Designing a minibinder against ribosomal protein eL27

The target is large ribosomal subunit protein eL27 from Portuninae.

Target sequence: MVKVYKPGRVVILLTGKQAGKKAIVIKSNDEGTQDRPYEHGLVAGIERYPRKVTKSMSKKKIARRSKIKPFVRIVNLKHVMPTRYTATDIVFDKVEINKEILKDPARRKKARRMVKAKLEERYKSGKNRWLFQKLRF

Starting binder sequence: GDDDDDDDDDDEDSKEDSKAEKIARQFFRQLRDRFIALIESGGDDEEAWDRLWEELQVFLKIYRNLRRKAEEDERRRRHQ

Modelled complex:
């Protein structure tokens, strides 16, 4: 049996304020836990996508348009659409990005900064292009 | 700029949905199950992926419109 919500799986959130936004599964609990007795997962995703850039643009304009607003949250996997895409090449530091740090606002903010830096690095390298393309709907 | 921290929703939007939004969520779950089945079957059927992808985009547009209308209706009632 193929594990659908494996680490690295690119998913699309189906409800909430991030409906239509893409994310990467960091860790899934397919059978639930005592505090969340339903299938859930920790995901890192893109709230605001980078804008189009061209080679003729200045370095400053390219940097501004290449910014990404991230999110890190726990999601109910019943409300998350798996895609055929995986981003196993994007590795997150699970010591700093995990379920427990989301309870502490300072640690959560640090986790968002780390996710932002990782995503922007991968975007600028040209890898995982589908991940960085906004769904138009 | 400083990333905002006012998005403190825990793991999903807990705002009460309208009846129409609850029905749309039921359709999302059915669509999700079809995506899961396609992944589990090996994912070789490009036509099936294209069809599901188009359906997803349609449902996301419907859901966005339903959510927008529900938020407008709630705001209007609060200002009565």
């Amino acid at each position: 049996m193929v594990k659908v919500y494996k680490p690295g799986r690119v998913v699309i959130l189906l409800t909430g304020k991030q409906a239509g936004k893409k994310a990467i599964v960091i860790k899934s609990n397919d059978e639930g836990t005592q505090d969340r007795p339903y299938e859930h997962g920790l995901v890192a995703g893109i709230e605001r996508y980078p804008r189009k850039v061209t080679k003729s643009m200045s370095k400053k304009k390219i940097a501004r348009r290449s910014k990404i607003k991230p999110f890190v949250r726990i999601v109910n996997l019943k409300h998350v659409m798996p895609t055929r895409y995986t981003a196993t090449d994007i590795v997150f530091d699970k010591v700093e990005i995990n379920k427990e740090i989301l309870k502490d606002p300072a640690r959560r903010k640090k986790a968002r900064r780390m996710v932002k830096a990782k995503l922007e690095e991968r975007y600028k390298s040209g890898k995982n292009r589908w991940l960085f393309q906004k769904l138009r709907f | 700029g400083d990333d905002d921290d006012d998005d403190d929703d825990d793991d999903e939007d807990s705002k009460e949905d309208s009846k129409a939004e609850k029905i749309a969520r039921q359709f999302f779950r059915q669509l999700r199950d079809r995506f899961i089945a396609l992944i589990e079957s090996g994912g070789d059927d490009e036509e099936a992926w294209d069809r599901l992808w188009e359906e997803l985009q349609v449902f996301l547009k419907i859901y966005r419109n339903l959510r927008r209308k529900a938020e407008e209706d709630e705001r209007r009632r609060r200002h009565q």

All structures and binding outcomes here are computer predictions, not measurements.

Step 1. Problem: The binder changes aspartate 2 to leucine, aspartate 4 to serine, glutamate 46 to asparagine and arginine 64 to tyrosine. The loop aspartates make little or no contact; in helix 2, Glu46 salt-bridges target Arg84 and Arg64 hydrogen-bonds target Phe137's backbone. What affinity change is expected? Solution: None to speak of, so the start remains the running best. Asn46 hydrogen-bonds Arg84 and Tyr64 lies against Phe137, perhaps adequate substitutes.

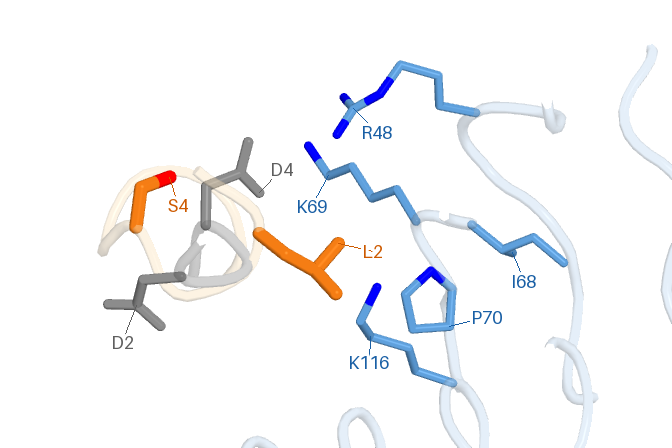
Aspartate 2 to leucine and aspartate 4 to serine, with old side chains gray, new ones orange and target residues, including Lys69, blue. Dashes in these pictures mark polar contacts in a single prediction; the discussion ignores those that don't recur across predictions.

Step 2. Problem: The binder's loop changes aspartate 5 to asparagine and aspartate 13 to phenylalanine. Asp5 touches target Lys109 and salt-bridges Arg112; Asp13 grazes target Arg73. Does this outperform the running best? Solution: No, predicted binding is on par. Asn5 only brushes target Lys69 and Phe13 finds no steady partner, suggesting that the salt bridge is dispensable.

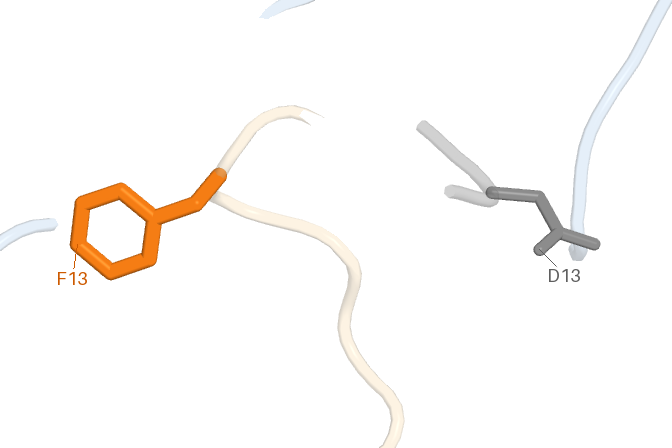
Aspartate 13 to phenylalanine, with no target residue near enough to draw.

Step 3. Problem: The binder changes isoleucine 36 to tryptophan and tyrosine 63 to tryptophan. Ile36, in helix 1, meets target Val4 and Pro82; Tyr63, in helix 2, meets target Thr15 and Ala19 and hydrogen-bonds Gly16's backbone. Should binding be worse? Solution: Yes, it is predicted to be far worse. No reliable bound arrangement emerges; either indole ring may be too bulky for its site.

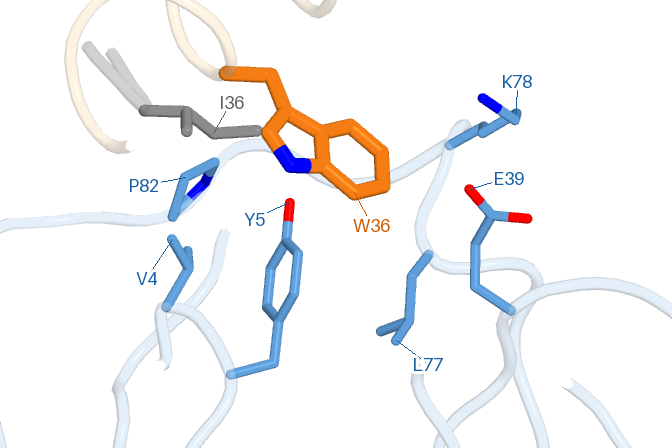
Isoleucine 36 to tryptophan, near target Val4 and Pro82.

Step 4. Problem: The binder changes aspartate 10 to serine and glutamine 57 to leucine. Loop residue Asp10 grazes target Arg73; Gln57, in helix 2, grazes target Arg136 and Phe137. Is binding affected? Solution: It seems so: predicted binding improves, and both replacements carry forward. Leu57 settles against Phe137, plausibly burying nonpolar surface. However, Ser10 now brushes target Arg108 and binder Asp7 pairs with target Lys69, so the credit is uncertain.

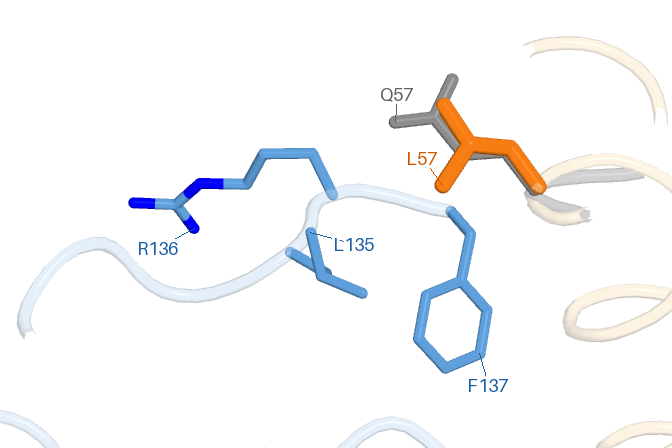
Glutamine 57 to leucine, near target Leu135 and Phe137.

Step 5. Problem: The binder changes phenylalanine 35 to tryptophan and leucine 60 to valine. Phe35, in helix 1, rests on target Met81 and Pro82; Leu60, in helix 2, on target Gly20 and Phe137. Would binding be weaker or stronger? Solution: Far weaker, by prediction. The binder cannot be placed reliably. Tryptophan may crowd its site, or valine may be too short to fill its own.

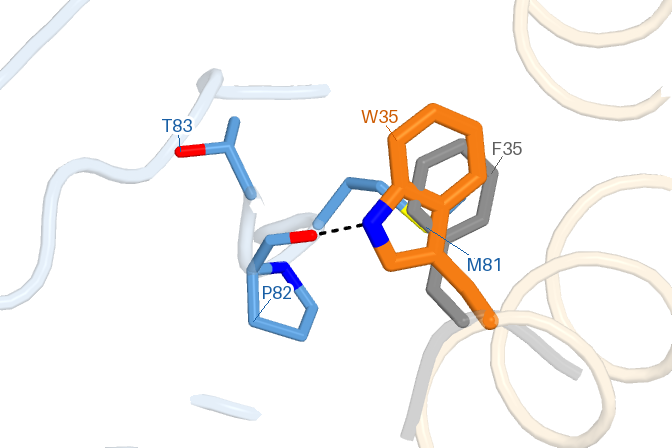
Phenylalanine 35 to tryptophan, near target Met81 and Pro82.

Step 6. Problem: The binder changes glutamate 12 to glutamine and lysine 61 to histidine. Loop residue Glu12 skims target Lys17; Lys61, in helix 2, touches target Phe137. Does this raise, lower or preserve binding? Solution: It preserves predicted binding. Gln12 skims target Arg73 and His61 still touches Phe137, so neither original charge appears essential.

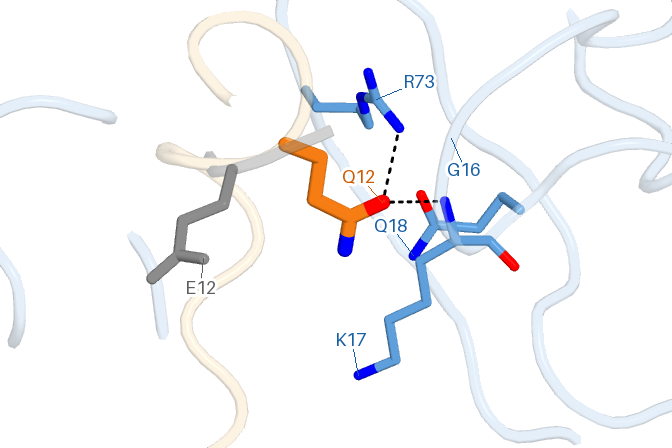
Glutamate 12 to glutamine, near target Lys17 and Arg73.

Step 7. Problem: Binder helix 1 changes phenylalanine 35 to tyrosine and isoleucine 39 to leucine. Phe35 contacts target Met81 and Pro82; Ile39 contacts target Val4, Arg9 and Pro82. What affinity change is expected? Solution: Hardly any. Tyr35 keeps Met81, while Leu39 trades Val4 for target Thr83 and Arg84. Similarly sized side chains probably offer equivalent packing.

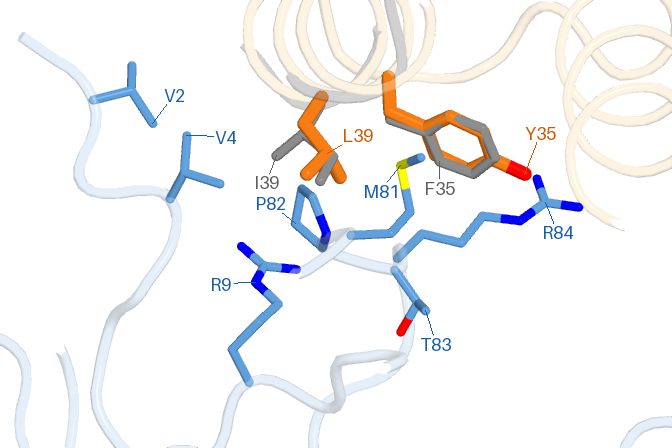
Isoleucine 39 to leucine and phenylalanine 35 to tyrosine, near target Met81 and Pro82.

Step 8. Problem: The binder changes aspartate 13 to alanine and tryptophan 49 to tyrosine. Asp13 currently salt-bridges target Arg73; Trp49, in helix 2, lies against target Arg84. Does this outperform the running best? Solution: No, modelled binding is level. Ala13 loses the bridge, but Tyr49 keeps Arg84, probably because either aromatic face suits arginine.

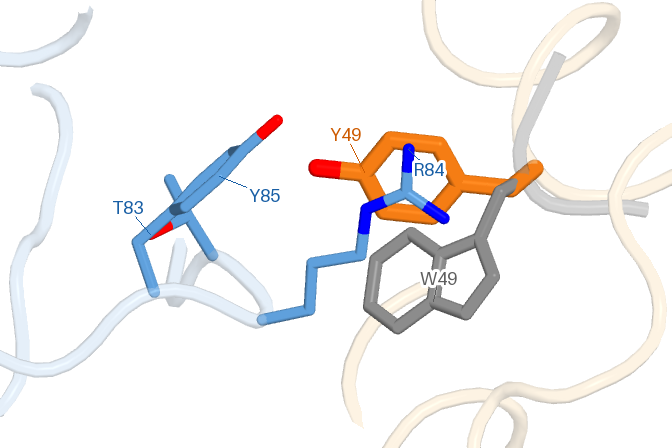
Tryptophan 49 to tyrosine, near target Arg84.

Step 9. Problem: The binder changes arginine 32 to leucine and leucine 60 to isoleucine. Arg32, in helix 1, salt-bridges target Glu39 and hydrogen-bonds target Tyr5 and the Leu77 and Val80 backbones; Leu60 meets target Gly20 and Phe137. Should this bind worse? Solution: Yes, far worse in the prediction. Leu32 touches target Met81 and Pro82 without those polar bonds, and Ile60 trades Gly20 for target Leu14. Uncompensated bond loss or isoleucine's branching near the backbone could be responsible.

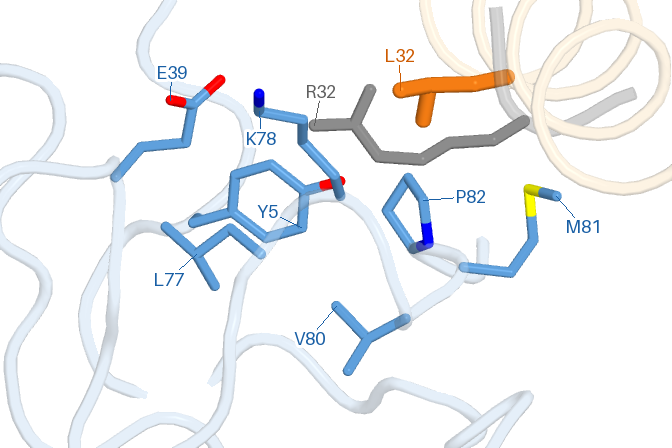
Arginine 32 to leucine, near target Glu39 and Met81.

Step 10. Problem: The binder changes aspartate 13 to alanine and glutamate 40 to arginine. Asp13 pairs with target Arg73; Glu40, in helix 1, touches target Val4. Is binding affected? Solution: Predicted binding does not appear to change. Ala13 loses its partner and Arg40 still touches Val4, a contact presumably indifferent to charge.

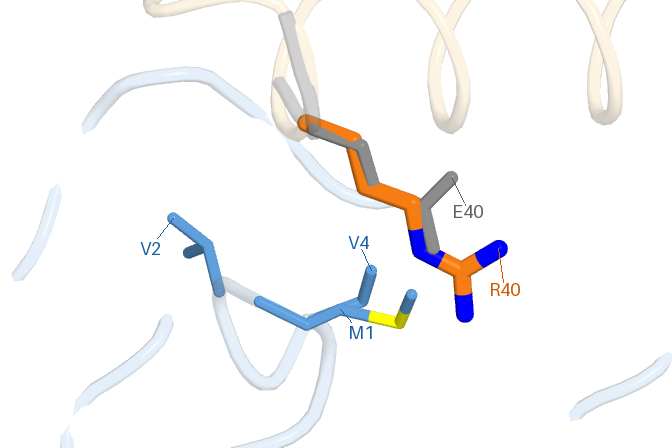
Glutamate 40 to arginine, near target Val4.

Step 11. Problem: The binder changes aspartate 3 to tryptophan and arginine 67 to glutamine. Loop residue Asp3 has no lasting contact; Arg67, in helix 2, touches target Gly16. Would binding be weaker or stronger? Solution: Probably neither; the predictions are roughly equal. Trp3 reaches target Lys116 and Gln67 hydrogen-bonds Gly16's backbone, contacts perhaps too peripheral to matter.

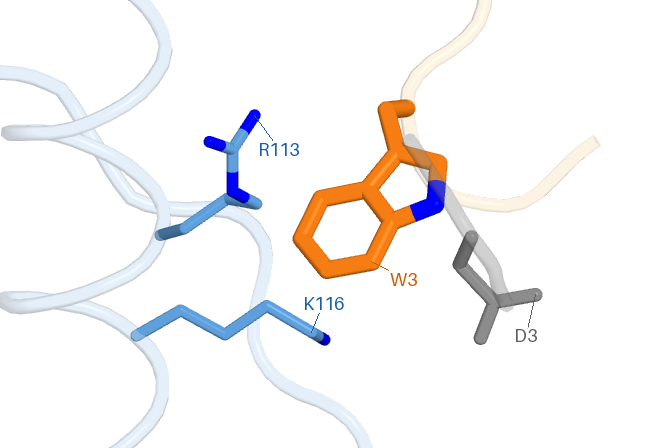
Aspartate 3 to tryptophan, near target Arg113 and Lys116.

Step 12. Problem: The binder changes aspartate 8 to asparagine and arginine 64 to glutamate. Loop residue Asp8 brushes target Arg112; Arg64 touches and hydrogen-bonds target Phe137. Is binding raised, lowered or preserved? Solution: Preserved, as modelled. Asn8 disengages, and Glu64 touches Phe137 without the hydrogen bond, which apparently contributes little.

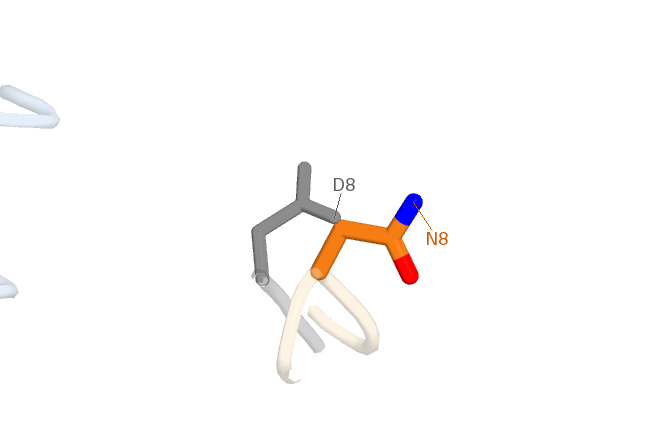
Aspartate 8 to asparagine, with no target residue near enough to draw.

Step 13. Problem: The binder changes phenylalanine 28 to leucine and tryptophan 49 to tyrosine. Phe28, in helix 1, rests on target Leu14, and Trp49 on target Arg84. What affinity change is expected? Solution: An increase, and both replacements join the running best. Each keeps its partner, while binder Leu60 gains Leu14. Since Tyr49 brings no gain in step 8, the smaller Leu28 may be letting the helices settle, though it is not tested alone.

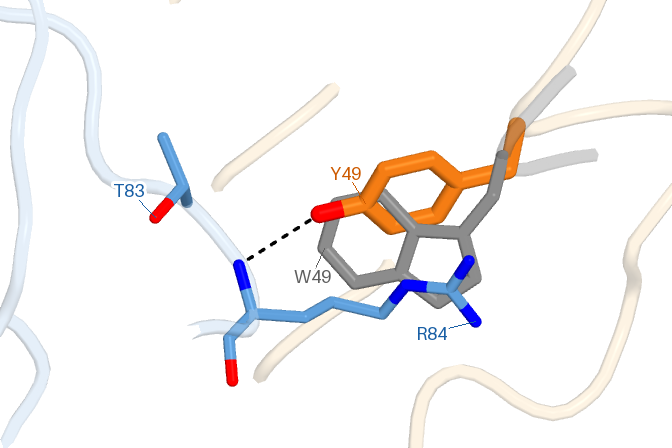
Tryptophan 49 to tyrosine, near target Thr83 and Arg84.

Step 14. Problem: The binder changes aspartate 2 to glutamine, arginine 29 to asparagine, phenylalanine 35 to leucine and leucine 60 to valine. Asp2 now salt-bridges target Arg48, Arg29 in helix 1 grazes target Lys78, Phe35 meets target Met81, and Leu60 meets target Leu14, Gly20 and Phe137. Does this outperform the running best? Solution: No, predicted binding is far worse. The binder shifts, Gln2 loses the bridge and Val60 misses Gly20, although Asn29 and Leu35 retain contact. Valine may underfill its site, as suspected in step 5.

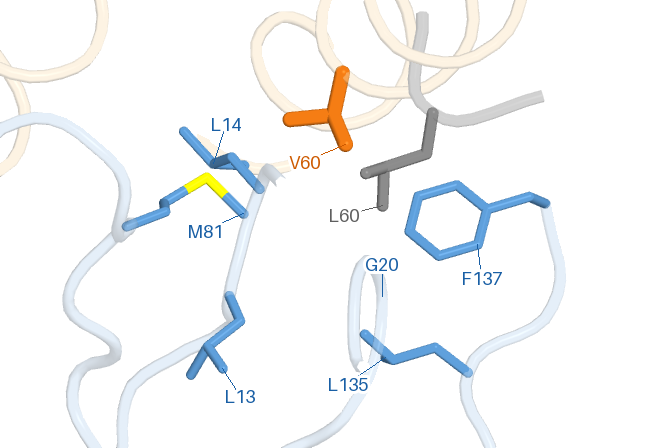
Leucine 60 to valine, near target Leu14, Gly20 and Phe137.

Step 15. Problem: The binder changes arginine 29 to tyrosine, leucine 57 to aspartate, leucine 60 to phenylalanine and tyrosine 63 to tryptophan. Arg29 grazes target Lys78, both leucines touch target Phe137, and Tyr63 holds target Thr15, Gly16 and Ala19. Should binding be worse? Solution: Yes, it is expected to be much worse. Tyr29 and Phe60 add contacts, but Trp63 only skims target Leu14, and Asp57 puts charge against nonpolar Phe137. That mismatch, Tyr63's lost grip or crowding by Phe60 could each contribute.

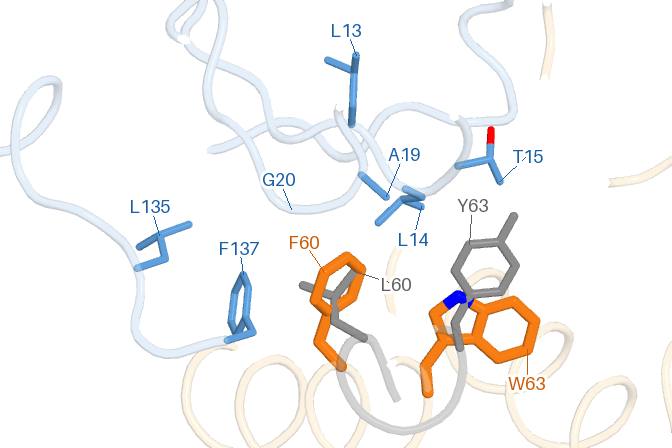
Leucine 60 to phenylalanine and tyrosine 63 to tryptophan, near target Leu14 and Ala19.

Step 16. Problem: The binder changes glutamine 26 to glycine, phenylalanine 35 to tyrosine, isoleucine 39 to methionine and glutamate 46 to aspartate. Gln26, in helix 1, lacks a steady partner; Phe35 meets target Met81, Ile39 meets target Pro82 and Thr83, and Glu46 salt-bridges target Arg84. Is binding affected? Solution: It seems so: computed binding improves, and all four carry forward. Those contacts persist, Met39 also reaches Arg84, and binder Trp53 gains Thr83. Methionine's flexible reach may help, but Leu39 touches Arg84 without benefit in step 7, so the cause is unresolved.

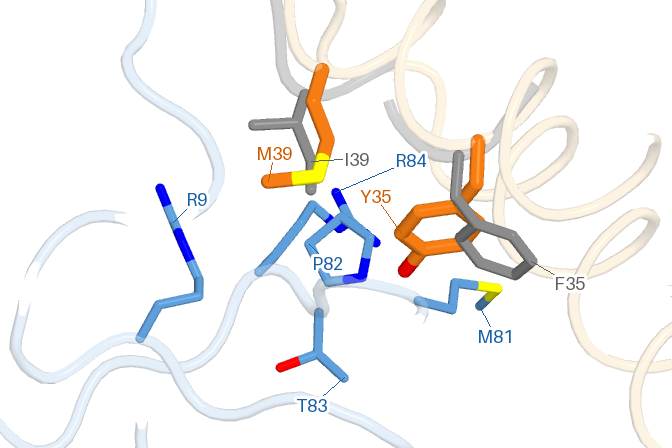
Isoleucine 39 to methionine and phenylalanine 35 to tyrosine, near target Met81 and Arg84.

Step 17. Problem: The binder changes arginine 32 to alanine and aspartate 73 to arginine. Arg32 bonds with target Tyr5, Glu39, Leu77 and Val80; Asp73, in helix 2, has no stable contact. Would binding be weaker or stronger? Solution: Probably neither, by prediction. Arg73 stays unengaged and Ala32 touches only target Met81. The binder shifts, and its Arg29 hydrogen-bonds the backbones of target Lys78 and Val80, possibly compensating.

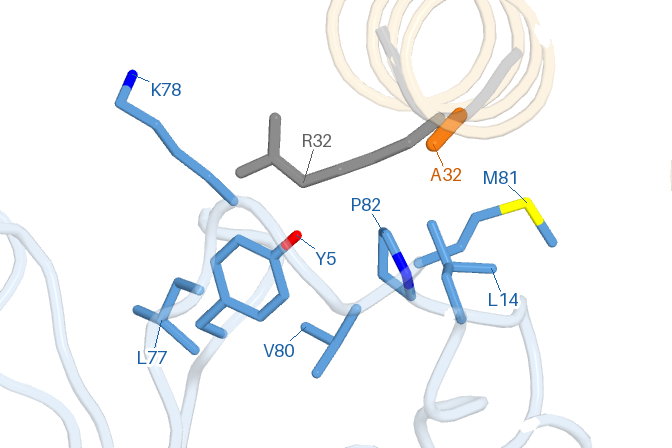
Arginine 32 to alanine, near target Val80 and Met81.

Step 18. Problem: The binder changes arginine 32 to alanine and isoleucine 36 to valine. Arg32 holds the same polar network; Ile36 meets target Val4, Tyr5 and Pro82. Does this raise, lower or preserve binding? Solution: It preserves modelled binding. Ala32 keeps only target Met81 and Val36 only Pro82. Binder Arg29 again seems to stand in, hydrogen-bonding the target backbone at Leu77, Lys78 and Val80.

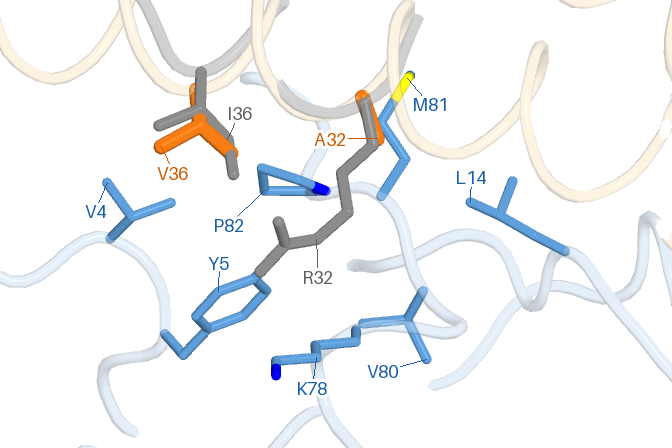
Arginine 32 to alanine and isoleucine 36 to valine, near target Met81 and Pro82.

Step 19. Problem: The binder changes aspartate 9 to leucine, leucine 28 to lysine, aspartate 46 to serine and arginine 64 to tyrosine. Loop residue Asp9 skims target Lys17, Gln18 and Arg108; the others engage target Leu14, Arg84 and Phe137 respectively. What affinity change is expected? Solution: A decrease. The binder shifts, Ser46 loses its salt bridge, and Leu9 and Tyr64 make only glancing contact. Lys28 hydrogen-bonds target His79 but brings charge beside Leu14. Steps 1 and 12 tolerate changes at 46 and 64, making lysine a plausible cause.

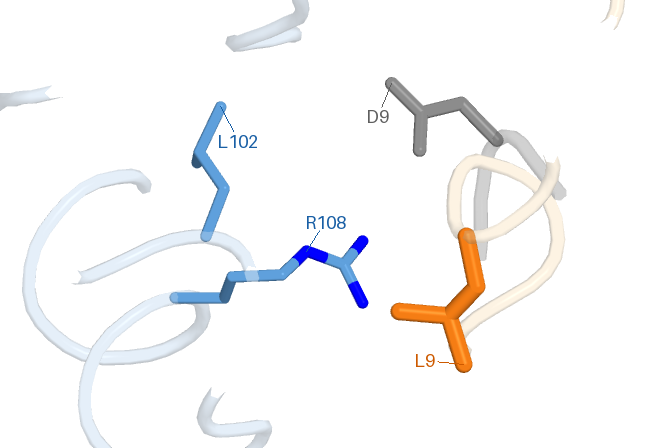
Aspartate 9 to leucine, near target Leu102 and Arg108.

The overall best is the step 16 design, which combines the replacements of steps 4, 13 and 16 and is predicted to bind far better than the start.

Final binder sequence: GDDDDDDDDSDEDSKEDSKAEKIARGFLRQLRDRYIALMESGGDDDEAYDRLWEELLVFLKIYRNLRRKAEEDERRRRHQ

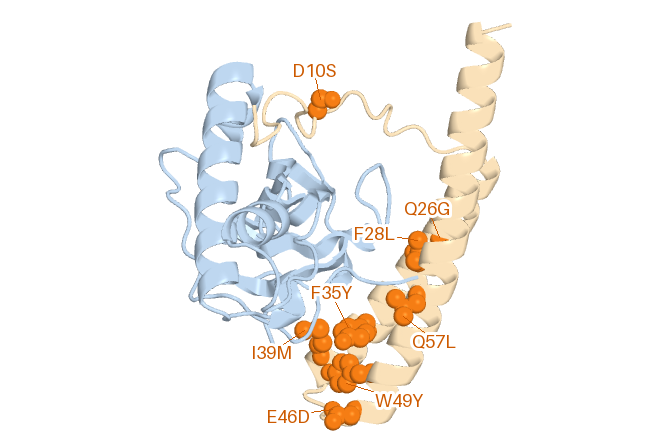
The final complex, with the target pale blue, the binder pale orange and changed side chains as orange spheres.

The predictions favor two helices with closely fitted nonpolar side chains. Binder leucines 28, 57 and 60 cover the target patch formed by Leu14, Gly20 and Phe137, while binder Trp53, never varied, meets target Ile12, Trp130 and Leu135. Along target Met81 to Arg84, the favored binder offers phenylalanine or tyrosine at 35, a compact aliphatic residue at 36, methionine at 39, an acid at 46 and an aromatic ring at 49. Binder Tyr63 and an arginine at 32, or apparently 29, supply hydrogen bonds to the target backbone. Individual charges in the binder's acidic loop seem to matter little.

The predictions disfavor binders with tryptophan at 35, 36 or 63, lysine at 28, leucine at 32, aspartate at 57, or valine, isoleucine or phenylalanine at 60, though each warning rests on replacements made in combination.